User: A single tryptophan sits among leucines and arginines on the helical face of my target, a CHAD domain-containing protein from Macrostomum lignano.

Target: MDAGLADSLHRLAADCSAVVALLDRRRRLAASLEAASARLRRARQPSEEADAAKARLAAFHRLNEVTDVARLELLGFRKRWLLALCGRLVDTGEMRIRHARSQVQLLEETIDKLRND

Starting 94-residue minibinder: DDTPELTPLLVEELIAQFDALDEFLPTSDSDDAFDLLEESLSDGASIAEKGAEIIENGGDPKALKKLIKEAEKALDKIKDRRKEIEEEEEEEDD

Co-folded model of the target and the binder:
Amino acid sequence: MDAGLADSLHRLAADCSAVVALLDRRRRLAASLEAASARLRRARQPSEEADAAKARLAAFHRLNEVTDVARLELLGFRKRWLLALCGRLVDTGEMRIRHARSQVQLLEETIDKLRND
Amino acid sequence: DDTPELTPLLVEELIAQFDALDEFLPTSDSDDAFDLLEESLSDGASIAEKGAEIIENGGDPKALKKLIKEAEKALDKIKDRRKEIEEEEEEEDD
């Protein structure tokens, strides 16, 4: 049933894991943005405020960059893997049809022998 | 007796998981939505890898049935958490 499906599932797992790693990186950057925001809220001197604001802006841009990459990866993800998985379902169905046809042929040969043609 | 429906059922569950995530993706940008995506894709990767191993080892029907139940639970979790996130977003809007 078969090695082709198992290969497709391994590739799916690898692709999912790559996106998970990207989303984990996004989550860490979101935490960094929150930490930078808290630093800005605590700032009491103009120099501290300027430094904290600069850090928050940098963290915001890093988060947005990863978020944009994640959206692009997710946007095409369904199309790629739906087609691959549906293709495996069609292949599996074709193999079952071929097996059924072979069984019918074997039975027909057996019937012919029994009829003393 | 063969179990000819089990591997197609597993694939259908994986497709259902991706459909549920894909339907949700365009509607939310919250950190909670991205957390759901991360967890759900991690569950999908685990299910896909376990499925590949079972198939390579001869497709034990007991193992496939257990994995299909695991996939069903993962799908239910997606649907439940999606609903929670959507309700929270509605409460924030005027």

Model: All structures and binding effects here are computed, not measured. Each swap alters the binder, and each mutant is built on and compared with the running best. When swaps come together, their individual effects can only be inferred.

User: What does p.Glu5Ser/p.Leu14Asp/p.Leu37Phe do?

Model: Predicted affinity decreases sharply, and no reliable pose emerges. Leu14, in the binder's first helix, originally grazes target Leu9 and Leu12; a charge probably suits those oily neighbours poorly.

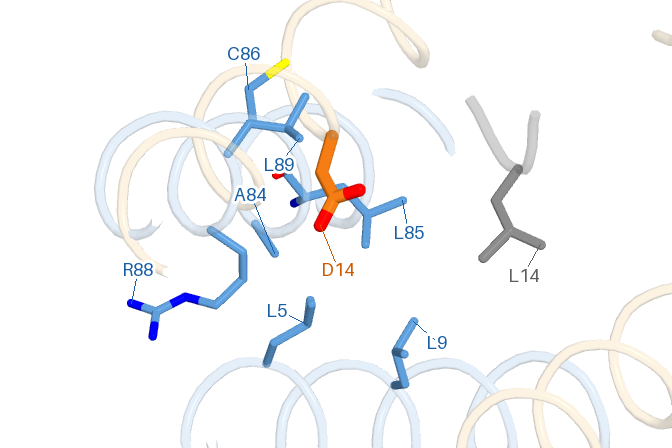
Overlay of p.Leu14Asp near target Leu9 and Leu85, with the old side chain gray, the new orange and target residues blue. Each close-up shows one of several predicted models, with close polar atoms joined by dashes; the text counts only contacts that most of the models share.

User: And p.Asp31Met/p.Leu37Val/p.Glu49Ser?

Model: It underperforms badly in silico. The binder shifts, and its Val37 settles against target Leu23 and Leu74. However, the second helix loses Asp31's salt bridge to target Arg26 and Glu49's hydrogen bond to target His10, which may outweigh that packing.

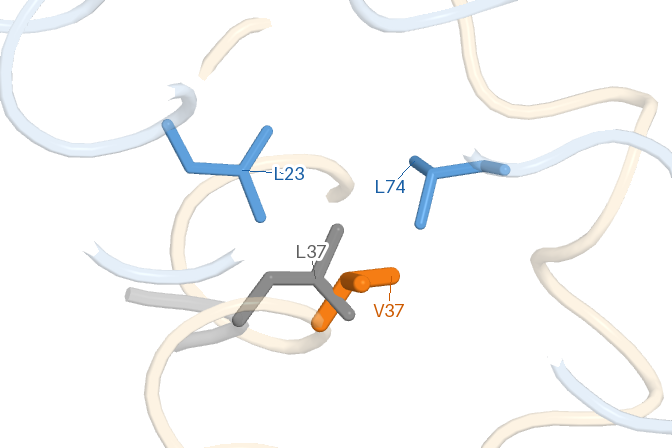
p.Leu37Val with target Leu23 and Leu74.

User: How about p.Thr7Asn/p.Leu14Phe/p.Gly51Trp?

Model: Predicted affinity decreases steeply, leaving the placement uncertain. Binder Leu14 and Gly51 both lie near target Leu9, where two added rings may not fit.

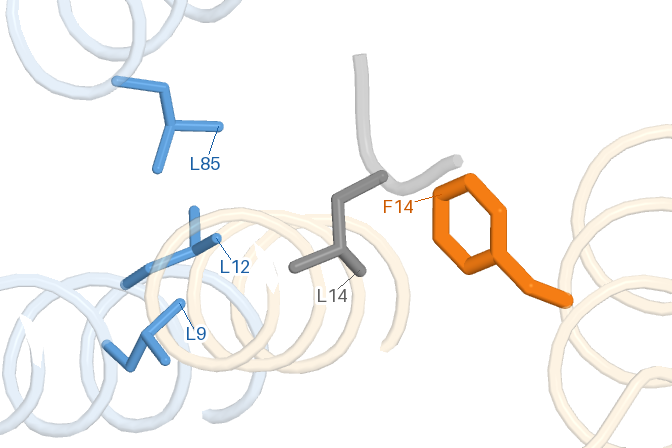
Overlay of p.Leu14Phe with target Leu9, Leu12 and Leu85.

User: What of p.Asp22Lys/p.Phe34Val/p.Ala52Ser?

Model: This mutant underperforms in silico. It docks differently, with none of the new residues holding a contact. Lysine cannot replace Asp22's salt bridge to target Arg78, and valine lacks Phe34's reach toward target Leu23, Arg26 and Thr67.

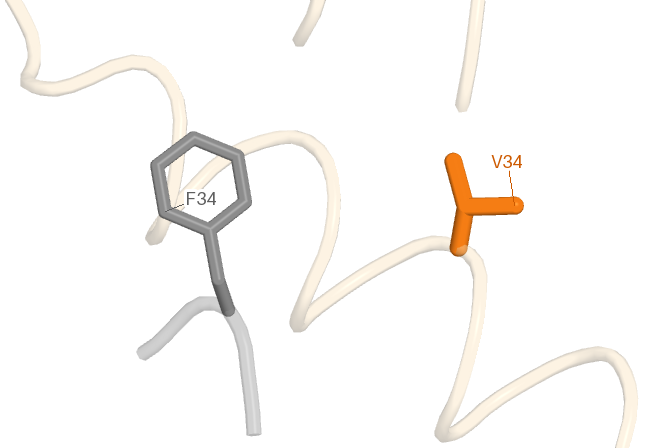
Overlay of p.Phe34Val, with no target residue near enough to draw.

User: And p.Leu25Pro/p.Asp31Glu/p.Glu49Asp?

Model: There is a large decrease in predicted affinity. The binder's loop loses Leu25's packing on target Leu74, and the pose slides. Both acids keep their charge yet lose their partners, target Arg26 and His10, so length may matter too.

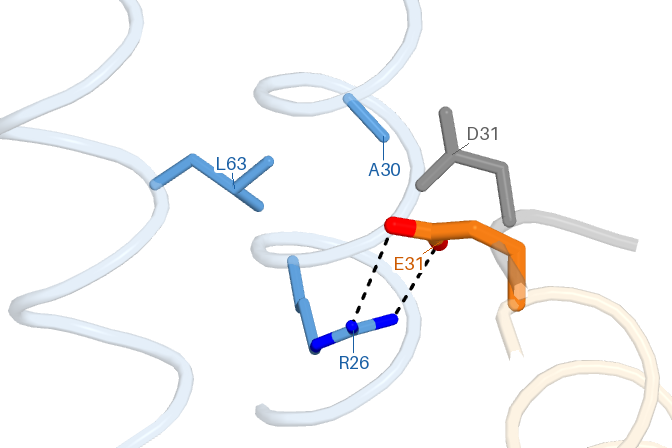
p.Asp31Glu with target Arg26, Ala30 and Leu63.

User: What happens with p.Ile15Val/p.Phe18Ile/p.Ala45Asp?

Model: Predicted affinity decreases. Binder Phe18 originally rests on target Leu12, Cys16 and Phe77; isoleucine meets target Trp81 instead, in a different pose. Val15 loses target Leu82, and Asp45 puts a charge where alanine packed on target Ala13.

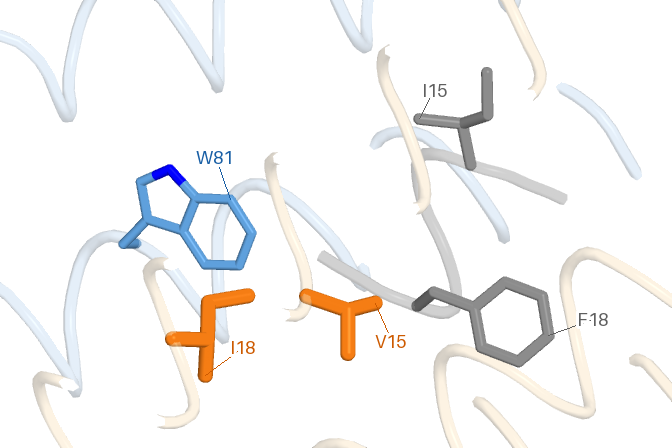
Overlay of p.Phe18Ile/p.Ile15Val with target Trp81.

User: How does p.Leu14Gly/p.Glu38Ile/p.Ser42Tyr fare?

Model: It underperforms heavily in silico, without a dependable pose. Isoleucine cannot keep Glu38's salt bridge to target Arg27, tyrosine may crowd target Val20, and glycine tends to loosen helices.

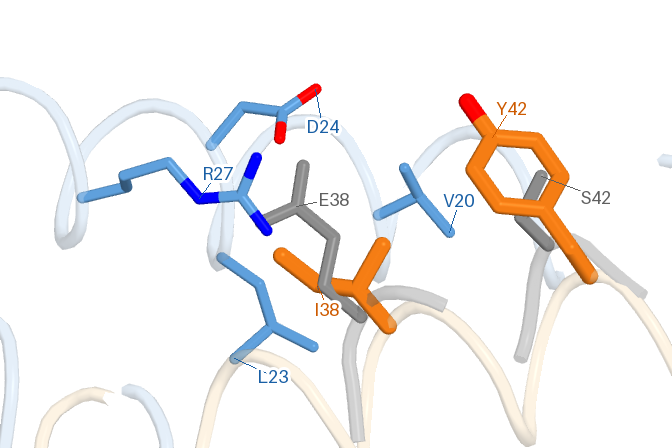
p.Glu38Ile/p.Ser42Tyr with target Val20, Leu23, Asp24 and Arg27.

User: And p.Leu14Trp/p.Asp31Glu/p.Ile55Leu?

Model: Predicted affinity decreases greatly, and the docking is unresolved. Leucine resembles the Ile55 that sits against target Leu5 and Ala6, so bulky Trp14 is a likelier culprit, though unproven.

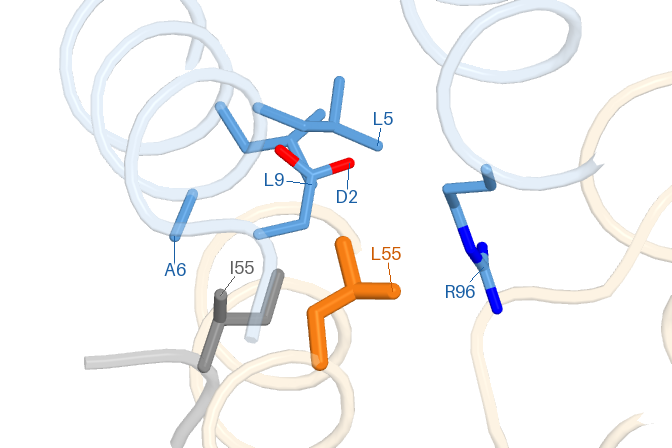
p.Ile55Leu with target Asp2, Leu5 and Ala6.

User: What about p.Ile15Val/p.Glu38Asp/p.Ala52Leu?

Model: In silico it underperforms by a wide margin, with no trustworthy pose. Binder Ala52 nestles against target Ala6 and His10, perhaps too closely for leucine, while Asp38 may fall short of target Arg27.

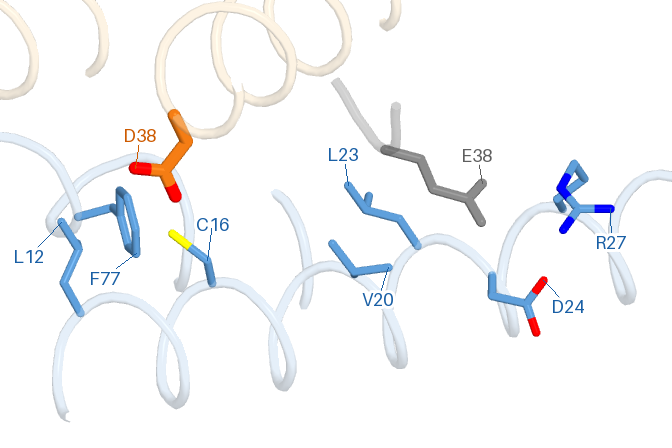
Overlay of p.Glu38Asp with target Leu23, Asp24 and Arg27.

User: And p.Thr7Ile/p.Asp19Glu/p.Leu41Phe?

Model: Predicted affinity increases, making this the running best. In the second helix, Leu41 touches target Val19 and Phe77; phenylalanine keeps both and adds Cys16 and Leu74, plausibly filling a hydrophobic hollow. Binder Phe18 also gains target Leu85. Ile7 only brushes the target, and Glu19 gives up a salt bridge to target Arg78. All three swaps carry forward.

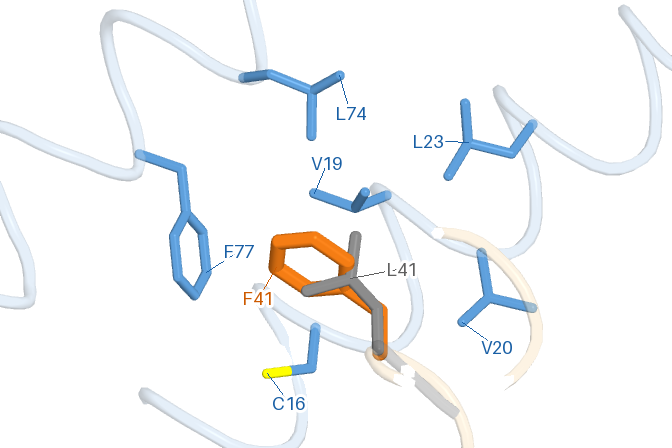
p.Leu41Phe with target Cys16, Val19, Leu74 and Phe77.

User: What does p.Leu14Phe/p.Leu25Glu/p.Ile55Lys do?

Model: It underperforms markedly in silico. In a shifted pose, binder Phe14 reaches target Leu12 and Trp81, and Glu25 pairs with target Arg71. But Lys55 abandons target Leu5 and Ala6, and neighbouring nonpolar contacts vanish, apparently the greater cost.

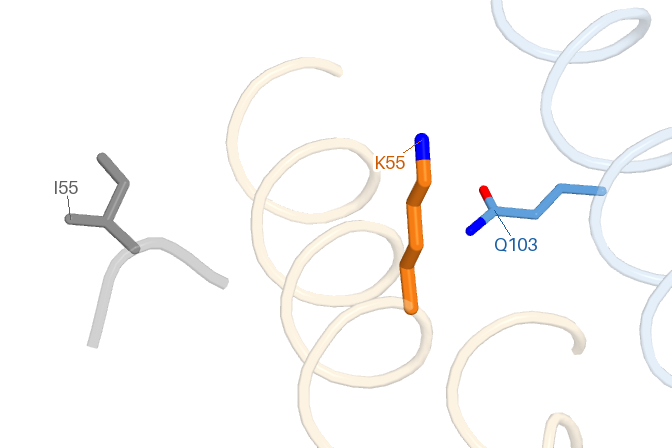
Overlay of p.Ile55Lys with target Gln103.

User: How about p.Ile7Arg/p.Leu14Lys/p.Asp35Asn?

Model: Predicted affinity decreases substantially. Neither new positive charge in the first helix finds a partner, and binder Val11 slips off target Leu5 and Leu89. This leucine-rich patch seems unsuited to them. Asn35, like the aspartate, just skims target Arg27.

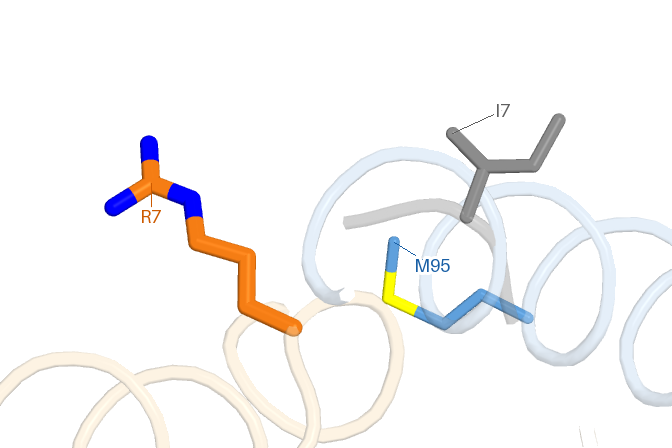
Overlay of p.Ile7Arg with target Met95.

User: And p.Asp22Asn/p.Phe34Tyr/p.Glu38Gln?

Model: The decrease in predicted affinity is large. Neutral amides forfeit the salt bridges to target Arg78 and Arg27, although Asn22 hydrogen-bonds to the former. The binder docks another way, with its Tyr34 unengaged, so the hydroxyl's own effect is unclear.

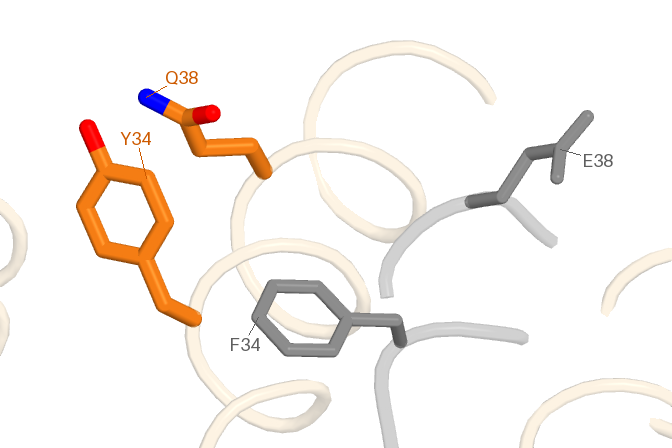
Overlay of p.Glu38Gln/p.Phe34Tyr, with no target residue in drawing range.

User: What of p.Glu5Arg/p.Leu14Arg/p.Ala48Gly?

Model: It underperforms severely in silico, and no convincing complex forms. Arg14 brings charge toward target leucines, while Gly48 removes the methyl group packed on target Leu9, Leu12 and Ala13.

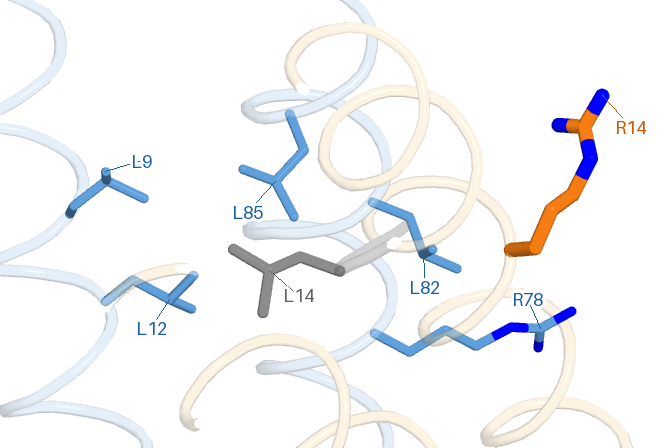
Overlay of p.Leu14Arg with target Leu9, Leu12 and Leu85.

User: And p.Ser28Asp/p.Glu38His/p.Ile55Trp?

Model: Predicted affinity decreases a great deal. Binder Trp55 reaches target Thr92 and Arg96, and His38 hydrogen-bonds to target Asp24. Yet the pose moves, and both the salt bridge to target Arg27 and the loop's backbone bond to target Arg71 disappear. New contacts apparently do not repay the displacement.

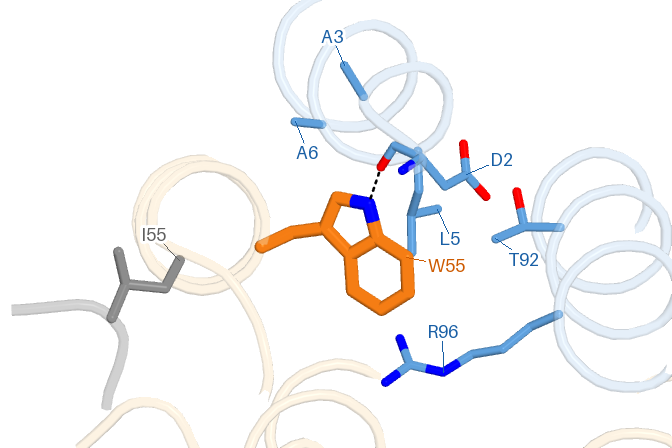
Overlay of p.Ile55Trp with target Leu5, Thr92 and Arg96.

User: How does p.Phe18Leu/p.Phe41Met/p.Gly51Pro fare?

Model: This mutant strongly underperforms in silico. It removes both binder rings that meet target Cys16 and Phe77. Leu18 moves to target Trp81, Met41 holds nothing, and Pro51 may distort the second helix.

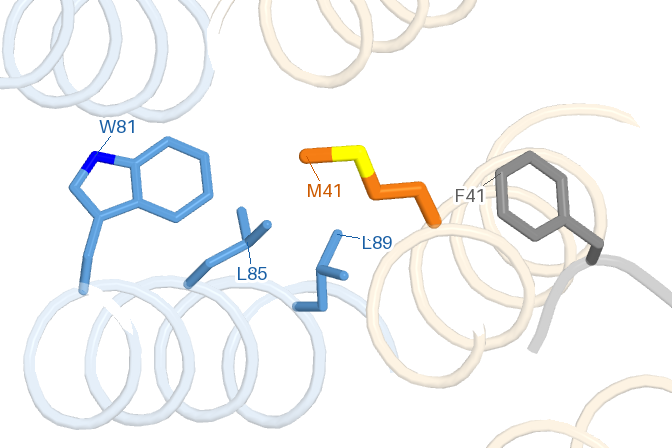
Overlay of p.Phe41Met with target Trp81, Leu85 and Leu89.

User: What about p.Phe18Leu/p.Phe41Leu/p.Asp43Phe?

Model: Predicted affinity decreases sharply. As the binder shifts, its Leu41 keeps only target Val19, and Leu18 rests on target Leu82. Position 43 makes no lasting contact before or after, pointing to the lost rings as the likely cause.

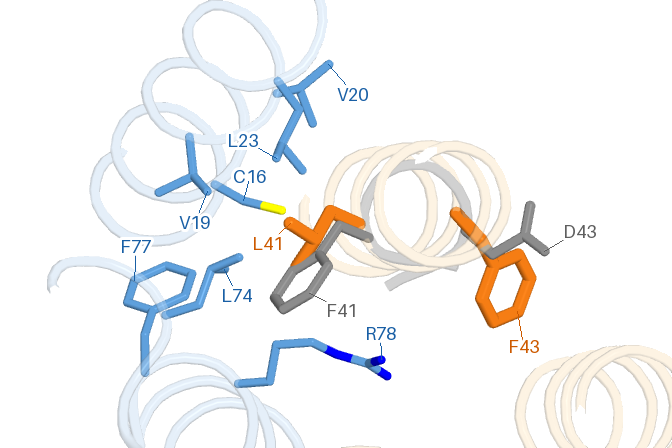
Overlay of p.Phe41Leu/p.Asp43Phe with target Cys16, Val19 and Phe77.

User: And p.Asp1Ser/p.Pro8Glu/p.Phe34Trp?

Model: It outperforms the running best in silico and replaces it. Binder Trp34 keeps phenylalanine's contacts with target Leu23, Arg26 and Thr67, and its broader ring adds Ala70, Arg71 and Leu74. Glu8 retains proline's contact with target Thr92, adds Leu89 and forms a salt bridge with Arg96. Either swap could explain the gain; Ser1 stays clear of the target. The first helix also gathers around target Trp81, though binder Asp31 loses target Arg26.

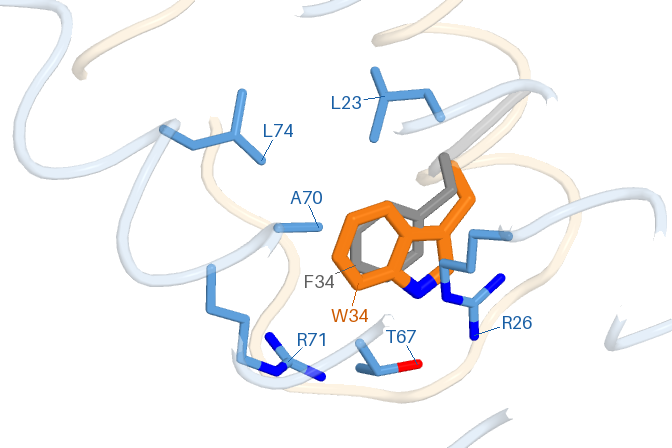
p.Phe34Trp with target Leu23, Arg26, Thr67, Ala70, Arg71 and Leu74.

User: Which design is best overall?

Model: That one, combining p.Asp1Ser/p.Thr7Ile/p.Pro8Glu/p.Asp19Glu/p.Phe34Trp/p.Leu41Phe. It far outperforms the start in silico, with a confidently predicted interface.

Final sequence: SDTPELIELLVEELIAQFEALDEFLPTSDSDDAWDLLEESFSDGASIAEKGAEIIENGGDPKALKKLIKEAEKALDKIKDRRKEIEEEEEEEDD

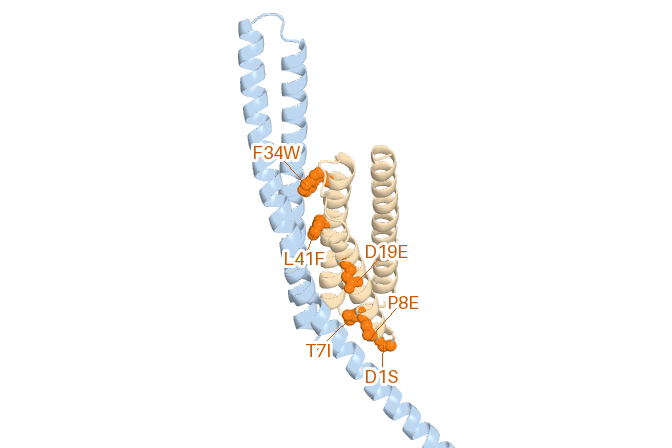
The final complex, target pale blue and binder pale orange, with side chains changed from the start as orange spheres.

User: What does this target want from a binder?

Model: The predictions favor an aromatic core: binder Phe18 and Phe41 against target Cys16 and Phe77, and Trp34 between target Leu23 and Leu74. Aliphatic side chains at binder positions 11, 14, 15 and 55 cover the target's leucines, while alanines at 45, 48 and 52 allow close helix packing.

Around that core, they favor acids: binder Glu8, Asp22, Asp29 and Glu38 facing target Arg96, Arg78, Arg26/Arg71 and Arg27 respectively, with Glu49 and Glu56 hydrogen-bonding to target His10.

They disfavor shrinking the core rings, neutralizing the acids at 22 and 38, and adding bulk or charge at the small positions. Every mutant replacing binder Leu14 fares far worse too, though always alongside other swaps, so these preferences remain inferences.